# Tuning an antibody Fv against a Nocardia DUF6283 family protein

Target, a DUF6283 family protein from Nocardia: MTAPQHPHCDDPAEPIESVRHRKFPCAECPWRRDTAPGQFSQDRFDYLAATTGSPGQEVWLDAPLFACHKSPEGHEEACAGWLATVGYYHLGVRLAVHSKRLDPAALEAGPDWPELHTSYSDMVEAKAHRPETP

Starting Fv, with each chain numbered sequentially: VH: QVQLQQSGDDLVKPGASVKLSCKASGYTFTDPSMDWIKQRPGQGLEWIGRIMILLEYVYYNEIFKGKATLTVDISSSTAYIQLSSLSSEDSAVYFCARKDLIPTYFVYWGQGTSVTVSS VL: DIQMTQSPASLSASVGETVTITCRTSGDIGKSLAWYQQKQGKSPQLLVYNADKLLDGVPSRFSGSGSVTQYTLKISSLQPEDFGNYYCQHQDKTSMTFGGGTKVEIK

Structure prediction before any mutation:
Amino acid sequence: MTAPQHPHCDDPAEPIESVRHRKFPCAECPWRRDTAPGQFSQDRFDYLAATTGSPGQEVWLDAPLFACHKSPEGHEEACAGWLATVGYYHLGVRLAVHSKRLDPAALEAGPDWPELHTSYSDMVEAKAHRPETP
Amino acid sequence: QVQLQQSGDDLVKPGASVKLSCKASGYTFTDPSMDWIKQRPGQGLEWIGRIMILLEYVYYNEIFKGKATLTVDISSSTAYIQLSSLSSEDSAVYFCARKDLIPTYFVYWGQGTSVTVSS
Amino acid sequence: DIQMTQSPASLSASVGETVTITCRTSGDIGKSLAWYQQKQGKSPQLLVYNADKLLDGVPSRFSGSGSVTQYTLKISSLQPEDFGNYYCQHQDKTSMTFGGGTKVEIK
């Protein structure tokens, strides 16, 4: 018993990789309103700004995903809070939903979730380390 | 200020179709979804479905599959529900409503559109 | 699928009284429950979310409580504007269910 063939070999189907992502905002997630400020530097947020689009200013297919900082290097998982708040302004995320590599439910906050910041700028203002106010 | 303005009431014949509209203003329409809810006279609230606008993905309550079709026109910031093969059980007020992210419940509602199906 | 049983179906009360409305669920919903008020001829308005959190701008005479499968809405010191219909609502990410409603009438 043998597999059916193209001319003398099988070309395997292109694998469709599911987007790795968290299912719930982790306890230290900066998207949660209830997490402490100062866990992320402004420089880190400046670097991560490339992950996040806005209406009419979506980020392109190959823009990075906002990964959970507890993810192992090389096994990054998209942050659940990021997906549920602004993920749909990332064209790669939309493509992943259309190609069934990401469940569209990942783009909605669950009713049992803590409250989230609603924009990247609001999150950064609340969470980035800053000097004590005079 | 967030507003959801629904189309005017309709009187329709059994077997016909109707398309109701919900025009949004005061926020970014594509962010991210719109829900529709049915209320028969003197009765409670029944969820019809949700359209995730930028995804063009629709979650339907199973009992409304085949009855309701949810669509959007992003350029006019308008959501639509089309009801087909109307019968007396479709006589109801139809609301559009928007979940807020905080809280993730229906904070904003349209005023409702009454559909009456009569012979 | 979670079934929602709201009681009583109606009640009569006078201005100044305290009333309690109950919503029972067929399974544990983890406080994923909201309460809405609907006055005659109007759309519903959110009062309480996540079982016990009051929406900003809602009078403090409204309070929610409960856990697991039993949830209550309490209206202390009823005012004339509080008469109307009340609905509990449960949702998950992709679907939702409303209770049958409670009509609160002036005695």

All structures and binding outcomes here come from prediction, not measurement.

## 1. Heavy-chain P32L/L55Y/I102V

The bottom line on P32L/L55Y/I102V was much poorer predicted binding. In the starting design, heavy-chain Pro32 rested against target Tyr88, Leu55 against target Arg94, Val97 and Leu107, and Ile102 against target Glu115 and Leu116. The mutant could not be placed reliably. Larger side chains at 32 and 55 may have crowded the interface, but no substitution was isolated.

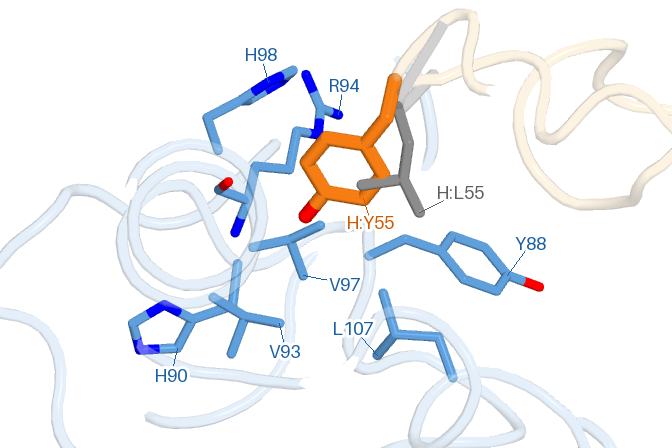
Heavy-chain L55Y laid onto the earlier pose, with the old side chain gray, the new one orange, and target residues including Arg94, Val97 and Leu107 blue. These views use one predicted model apiece and draw its polar contacts as dashes; the text counts only contacts that most of the models share.

## 2. Heavy-chain D31E/L54I/Y105W

Predicted binding after D31E/L54I/Y105W was weaker. Heavy-chain Asp31 had hydrogen-bonded to target Tyr88, Leu54 had leaned on target Tyr89 and Arg94, and Tyr105 had grazed target Pro111. Each substitution conserved chemical class while changing shape, yet the pose became uncertain, leaving the cause unresolved.

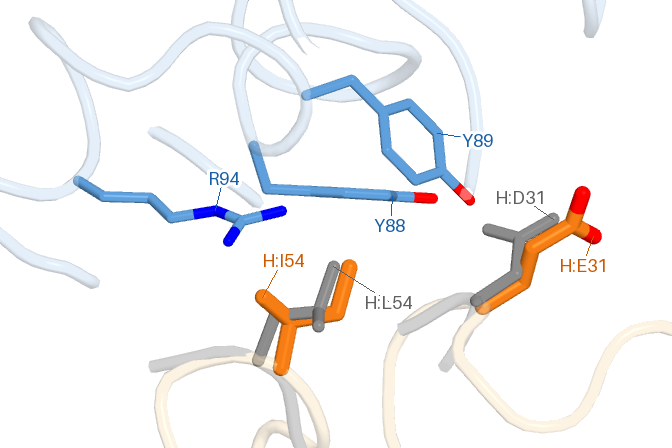
Heavy-chain L54I and D31E beside target Tyr88, Tyr89 and Arg94.

## 3. Heavy-chain L55T/I102T/T104Q

The L55T/I102T/T104Q mutant's predicted affinity decreased, and no dependable complex emerged. Heavy-chain Thr104 had only skimmed target residues 109–111, whereas Leu55 and Ile102 had supplied nonpolar packing. Smaller, more polar threonines may have filled those two sites less well.

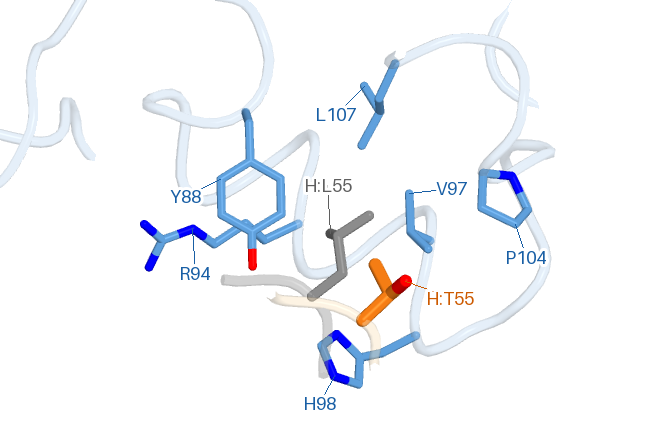
Heavy-chain L55T near target Arg94, Val97 and Leu107.

## 4. Heavy-chain R50H

Once R50H was made, the modelled interaction was undermined. Arg50, in CDR-H2, had formed a salt bridge with target Glu108. Histidine is shorter and mostly neutral, so it probably could not complement that carboxylate, although the mutant's placement was too uncertain to tell.

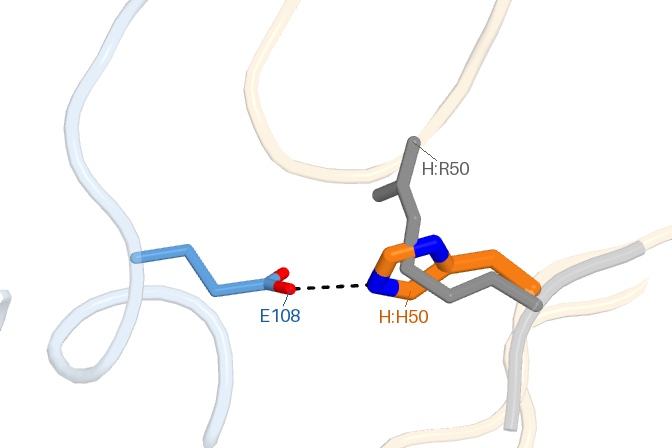
Heavy-chain R50H and target Glu108.

## 5. Heavy-chain R50T

Introducing R50T sharply lowered predicted affinity and left no trustworthy pose. Threonine has neither arginine's reach nor its charge. Together, the two single substitutions suggested that heavy-chain position 50 benefits from a long, positive side chain near target Glu108.

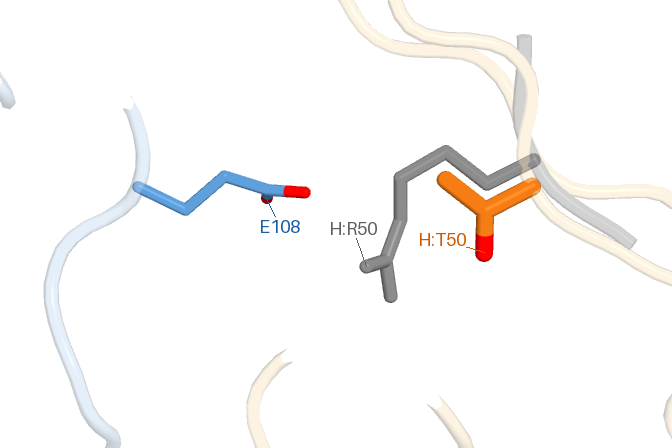
Heavy-chain R50T laid onto the earlier pose, with target Glu108.

## 6. Heavy-chain T104R

For T104R, the verdict was improved predicted binding. In CDR-H3, Thr104 had merely brushed target Ala109, Gly110 and Pro111. Arginine packed against target Ala109 and hydrogen-bonded to the backbone of target Trp113 and Pro114. Its length and multiple donors suit exposed loop carbonyls, which plausibly explained the gain, even though heavy-chain Arg50 lost its salt bridge in this model. The mutant became the running best.

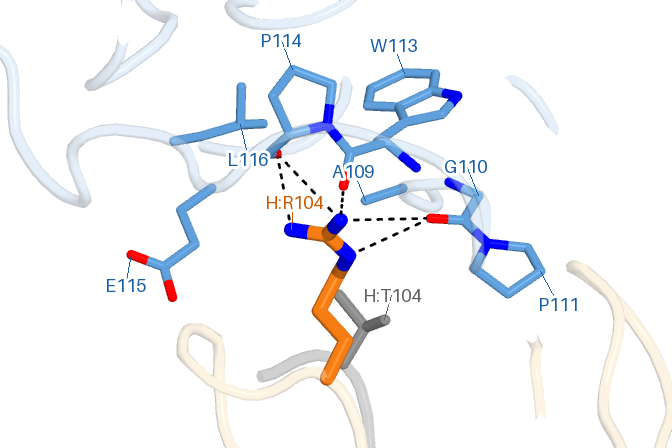
Heavy-chain T104R with target Ala109, Trp113 and Pro114.

## 7. Heavy-chain D31E/L55I/I102V

Binding after D31E/L55I/I102V was predicted to be stronger. Heavy-chain Asp31 had by now been hydrogen-bonding to target Tyr89, whereas Glu31 found no steady partner. Heavy-chain Ile55 kept target Arg94 and Leu107 but lost Val97, and heavy-chain Val102 kept target Glu115 but lost Arg33. These contacts did not explain the improvement. All three substitutions were carried forward.

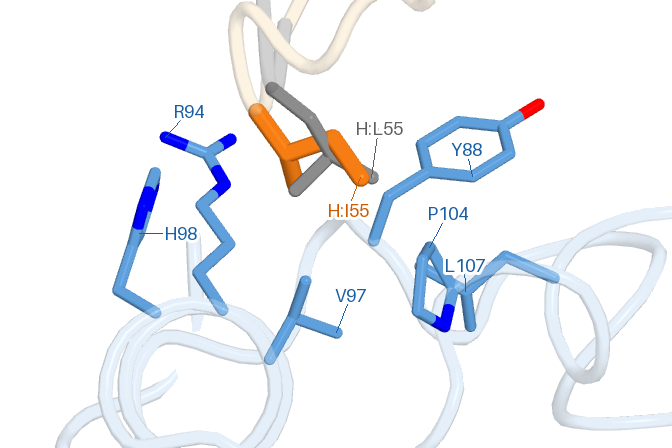
Heavy-chain L55I among target Arg94, Val97, Pro104 and Leu107.

## 8. Heavy-chain R50N with light-chain K93I

The R50N/K93I mutant's computed affinity fell steeply, and its pose was unresolved. Heavy-chain Arg50 had been only lightly touching target Glu108. Light-chain Lys93, in CDR-L3, had hydrogen-bonded to the backbone of target Ala105 and Glu108 while lying against target Gly110 and Trp113. Isoleucine's side chain cannot donate hydrogen bonds, but either substitution could have driven the loss.

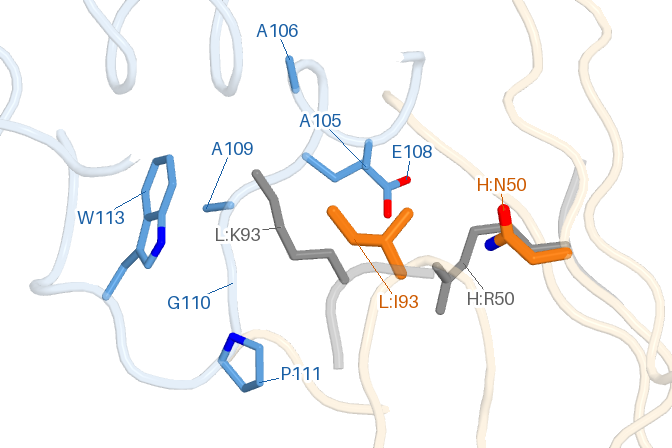
Light-chain K93I and heavy-chain R50N near target Ala105, Glu108 and Trp113.

## 9. Heavy-chain R50K/Y57R

With R50K/Y57R in place, the predicted interaction was severely undermined, with no reliable binding geometry. Lysine retained the charge at heavy-chain position 50, but Y57R removed a ring that had rested on target Pro104. Aromatic faces pair well with proline, making that removal a plausible cause.

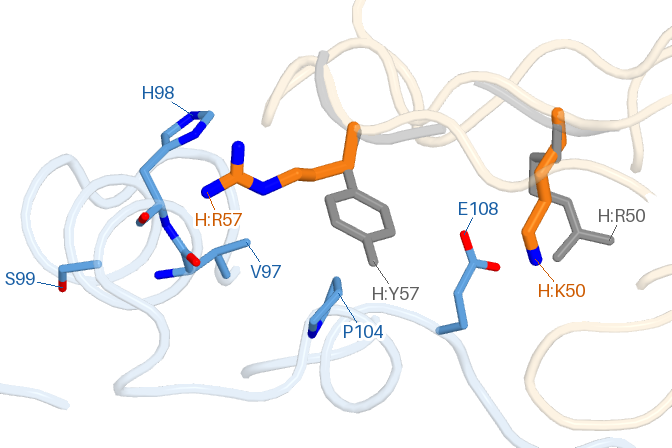
Heavy-chain Y57R and R50K laid onto the earlier pose, with target Pro104 and Glu108.

## 10. Heavy-chain R50K/Y59W with light-chain D92Q

Introducing R50K/Y59W/D92Q kept predicted affinity about the same. Heavy-chain Lys50 formed a salt bridge with target Glu108. Heavy-chain Trp59 retained tyrosine's packing against target Pro104 but not its hydrogen bond to the target Ala105 backbone, and heavy-chain Ile55 lost target Leu107. Light-chain residue 92 still only grazed target Pro111. Gains and losses may have cancelled, and the running best stood.

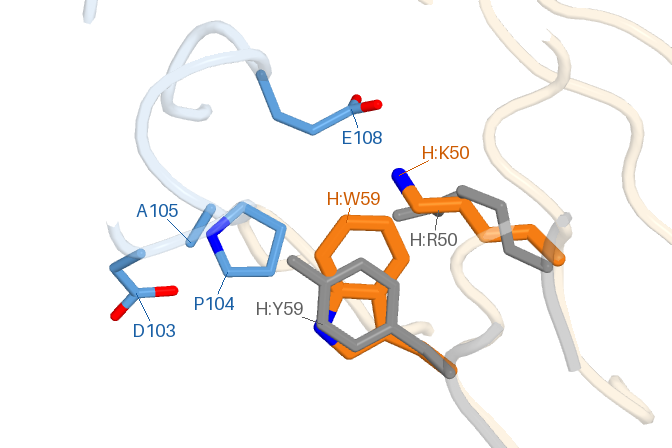
Heavy-chain Y59W and R50K beside target Pro104, Ala105 and Glu108.

## 11. Heavy-chain P32F with light-chain N50F

The bottom line on P32F/N50F was far poorer modelled binding. Light-chain Asn50 had scarcely reached target Pro111, whereas Phe50 packed against target Asp112. However, heavy-chain Phe32 lost proline's contact with target Tyr88, and light-chain Ser32 came away from target Pro111. Proline's compact ring may matter for both packing and CDR-H1 shape.

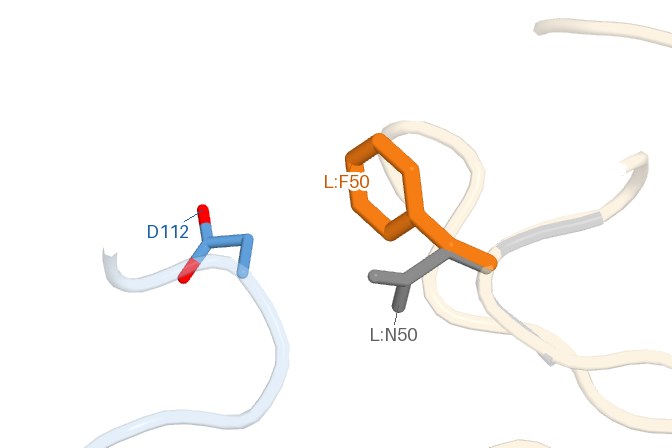
Light-chain N50F near target Asp112, with the old binder laid onto the new pose.

## 12. Heavy-chain P103I with light-chain D92G

Computed binding after P103I/D92G was stronger. Heavy-chain Pro103 had lacked a steady contact, and Ile103 only brushed target Glu115. Light-chain Gly92, like aspartate, hardly met target Pro111.

Elsewhere, heavy-chain Glu31 gained packing against target Tyr88 and Tyr89, heavy-chain Ile55 reached target Pro104, and the heavy-chain Arg50 salt bridge returned, while light-chain Ser32 lost target Pro111. Removing proline and adding glycine both free the backbone, so the loops may have settled differently. Both substitutions joined the running best.

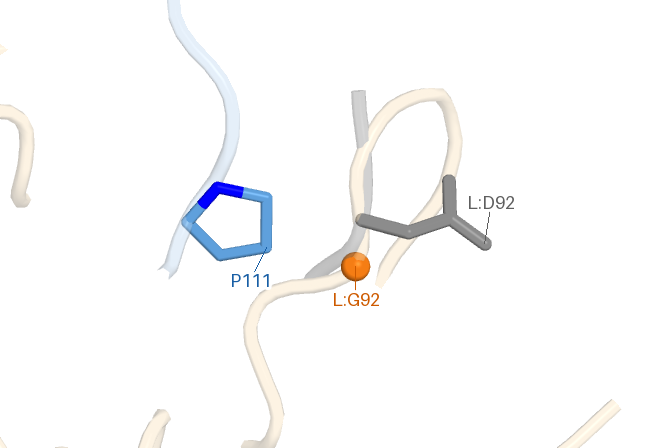
Light-chain D92G beside target Pro111.

## 13. Heavy-chain M52R/Y59I with light-chain K93V

The M52R/Y59I/K93V mutant's predicted affinity decreased greatly, and its pose changed. Heavy-chain Met52 had lain against target Leu107 and Glu108, whereas Arg52 met target Tyr88 and formed a salt bridge with target Glu108. Heavy-chain Ile59 traded the bond to target Ala105 for packing against target Glu108. Light-chain Val93 lost lysine's backbone bonds and moved to target Ala84, Thr85, Leu116 and Thr118. The new contacts apparently could not replace the original arrangement.

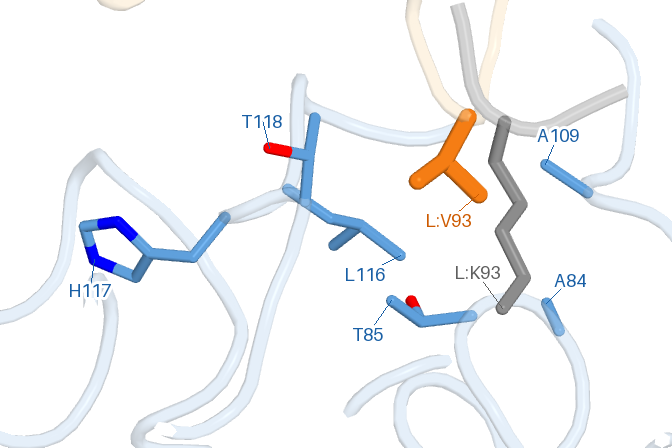
Light-chain K93V near target Ala84, Thr85, Leu116 and Thr118, with the old binder laid onto the new pose.

## 14. Heavy-chain P32I/R50Q/Y57S

Once P32I/R50Q/Y57S was made, the computed interaction was greatly weakened, and the Fv had no well-defined placement. The substitutions removed the proline against target Tyr88, the charge paired with target Glu108 and the ring on target Pro104. Their separate costs could not be distinguished.

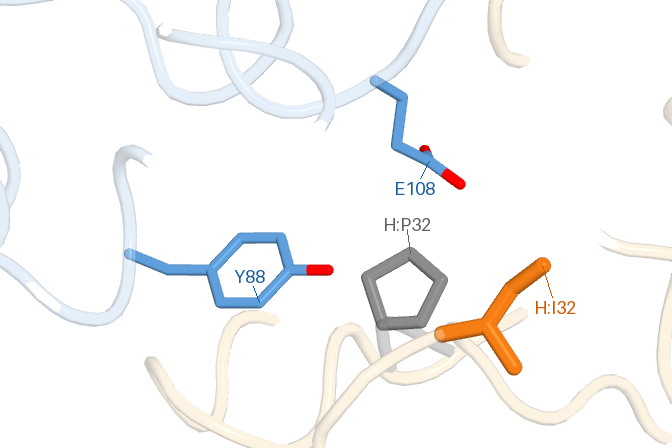
Heavy-chain P32I laid onto the earlier pose, with target Tyr88 and Glu108.

## 15. Heavy-chain Y57K with light-chain K93I

Introducing Y57K/K93I drastically lowered expected affinity and left the pose in doubt. Heavy-chain position 57 again lost its ring against target Pro104, and light-chain position 93 lost its donor to the target backbone. Either loss, or both, could have been responsible.

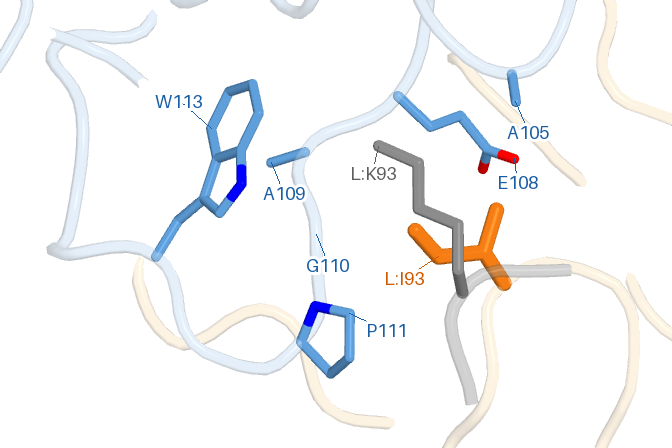
Light-chain K93I laid onto the earlier pose, with target Ala105, Glu108, Gly110 and Pro111.

## 16. Heavy-chain R50K/R104L with light-chain K93L

For R50K/R104L/K93L, the result was much poorer predicted binding. Heavy-chain Lys50 preserved the salt bridge to target Glu108, heavy-chain Leu104 still touched target Ala109, and light-chain Leu93 still met target Ala105 and Pro111. However, the hydrogen bonds to the backbone of target Ala105, Glu108, Trp113 and Pro114 from these positions disappeared. This suggested that nonpolar packing could not stand in for the two donors together.

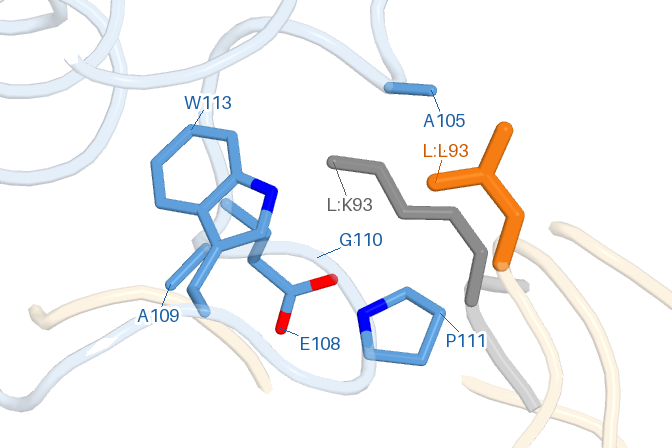
Light-chain K93L near target Ala105, Glu108 and Pro111.

## 17. Heavy-chain E31W/V102K

Predicted binding after E31W/V102K was far weaker, with no convincing complex. Heavy-chain Glu31 had packed against target Tyr88 and Tyr89 and hydrogen-bonded to the latter, while heavy-chain Val102 had touched target Arg33 and Glu115. Tryptophan may have been too bulky, or lysine may have been repelled by target Arg33.

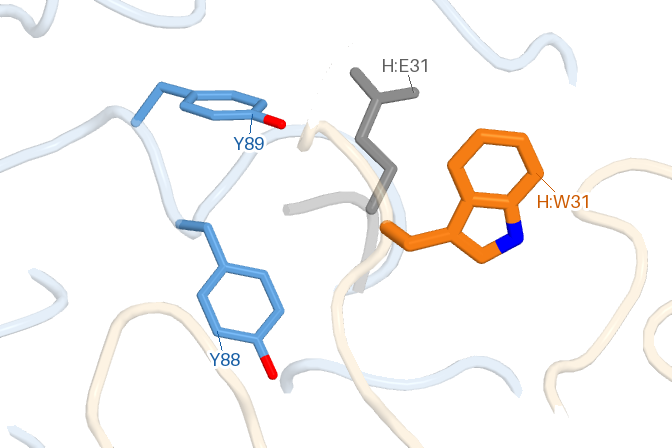
Heavy-chain E31W beside target Tyr88 and Tyr89.

## The overall best and what the target wants

Mutant 12 was the overall best, carrying heavy-chain D31E/L55I/I102V/P103I/T104R and light-chain D92G. Its interface was modelled with confidence, and its predicted binding was far better than the starting design's.

Final sequence: VH: QVQLQQSGDDLVKPGASVKLSCKASGYTFTEPSMDWIKQRPGQGLEWIGRIMILIEYVYYNEIFKGKATLTVDISSSTAYIQLSSLSSEDSAVYFCARKDLVIRYFVYWGQGTSVTVSS VL: DIQMTQSPASLSASVGETVTITCRTSGDIGKSLAWYQQKQGKSPQLLVYNADKLLDGVPSRFSGSGSVTQYTLKISSLQPEDFGNYYCQHQGKTSMTFGGGTKVEIK

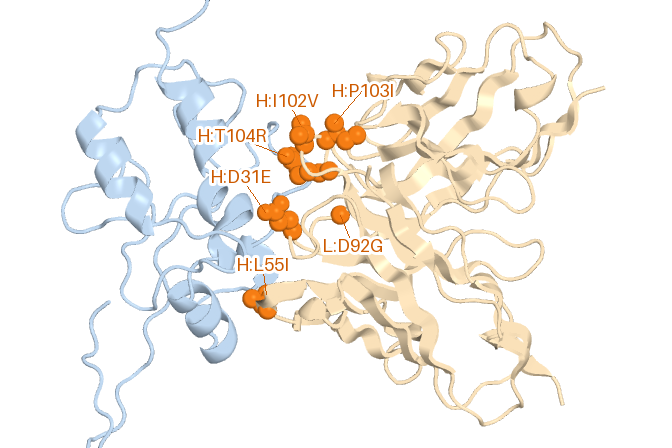
The whole final complex, with the target pale blue, the binder pale orange and side chains that differ from the start as orange spheres.

The predictions favored long hydrogen-bond donors facing the target backbone between Ala105 and Pro114. Heavy-chain Arg104 gave the only gain traceable to a single substitution. Every mutant replacing light-chain Lys93 fared far worse, though each carried other changes too. Near target Glu108, the models favored a positive charge at heavy-chain position 50: arginine, with lysine tolerated in one combination.

Around these polar contacts, the favored design used modestly sized side chains for packing: heavy-chain Glu31, Pro32 and Leu54 at the target Tyr88–Tyr89 pair, heavy-chain Met52 and Ile55 at target Leu107, and heavy-chain Val102 at target Arg33 and Glu115. It also kept heavy-chain Tyr57 on target Pro104 and heavy-chain Tyr59 bonded to the target Ala105 backbone.

The predictions argued against shorter, neutral residues at heavy-chain position 50. On the weaker evidence of combined substitutions, they also disfavored aliphatic replacements for the backbone-binding donors, larger residues in place of heavy-chain Pro32, and loss of the aromatic ring at heavy-chain position 57.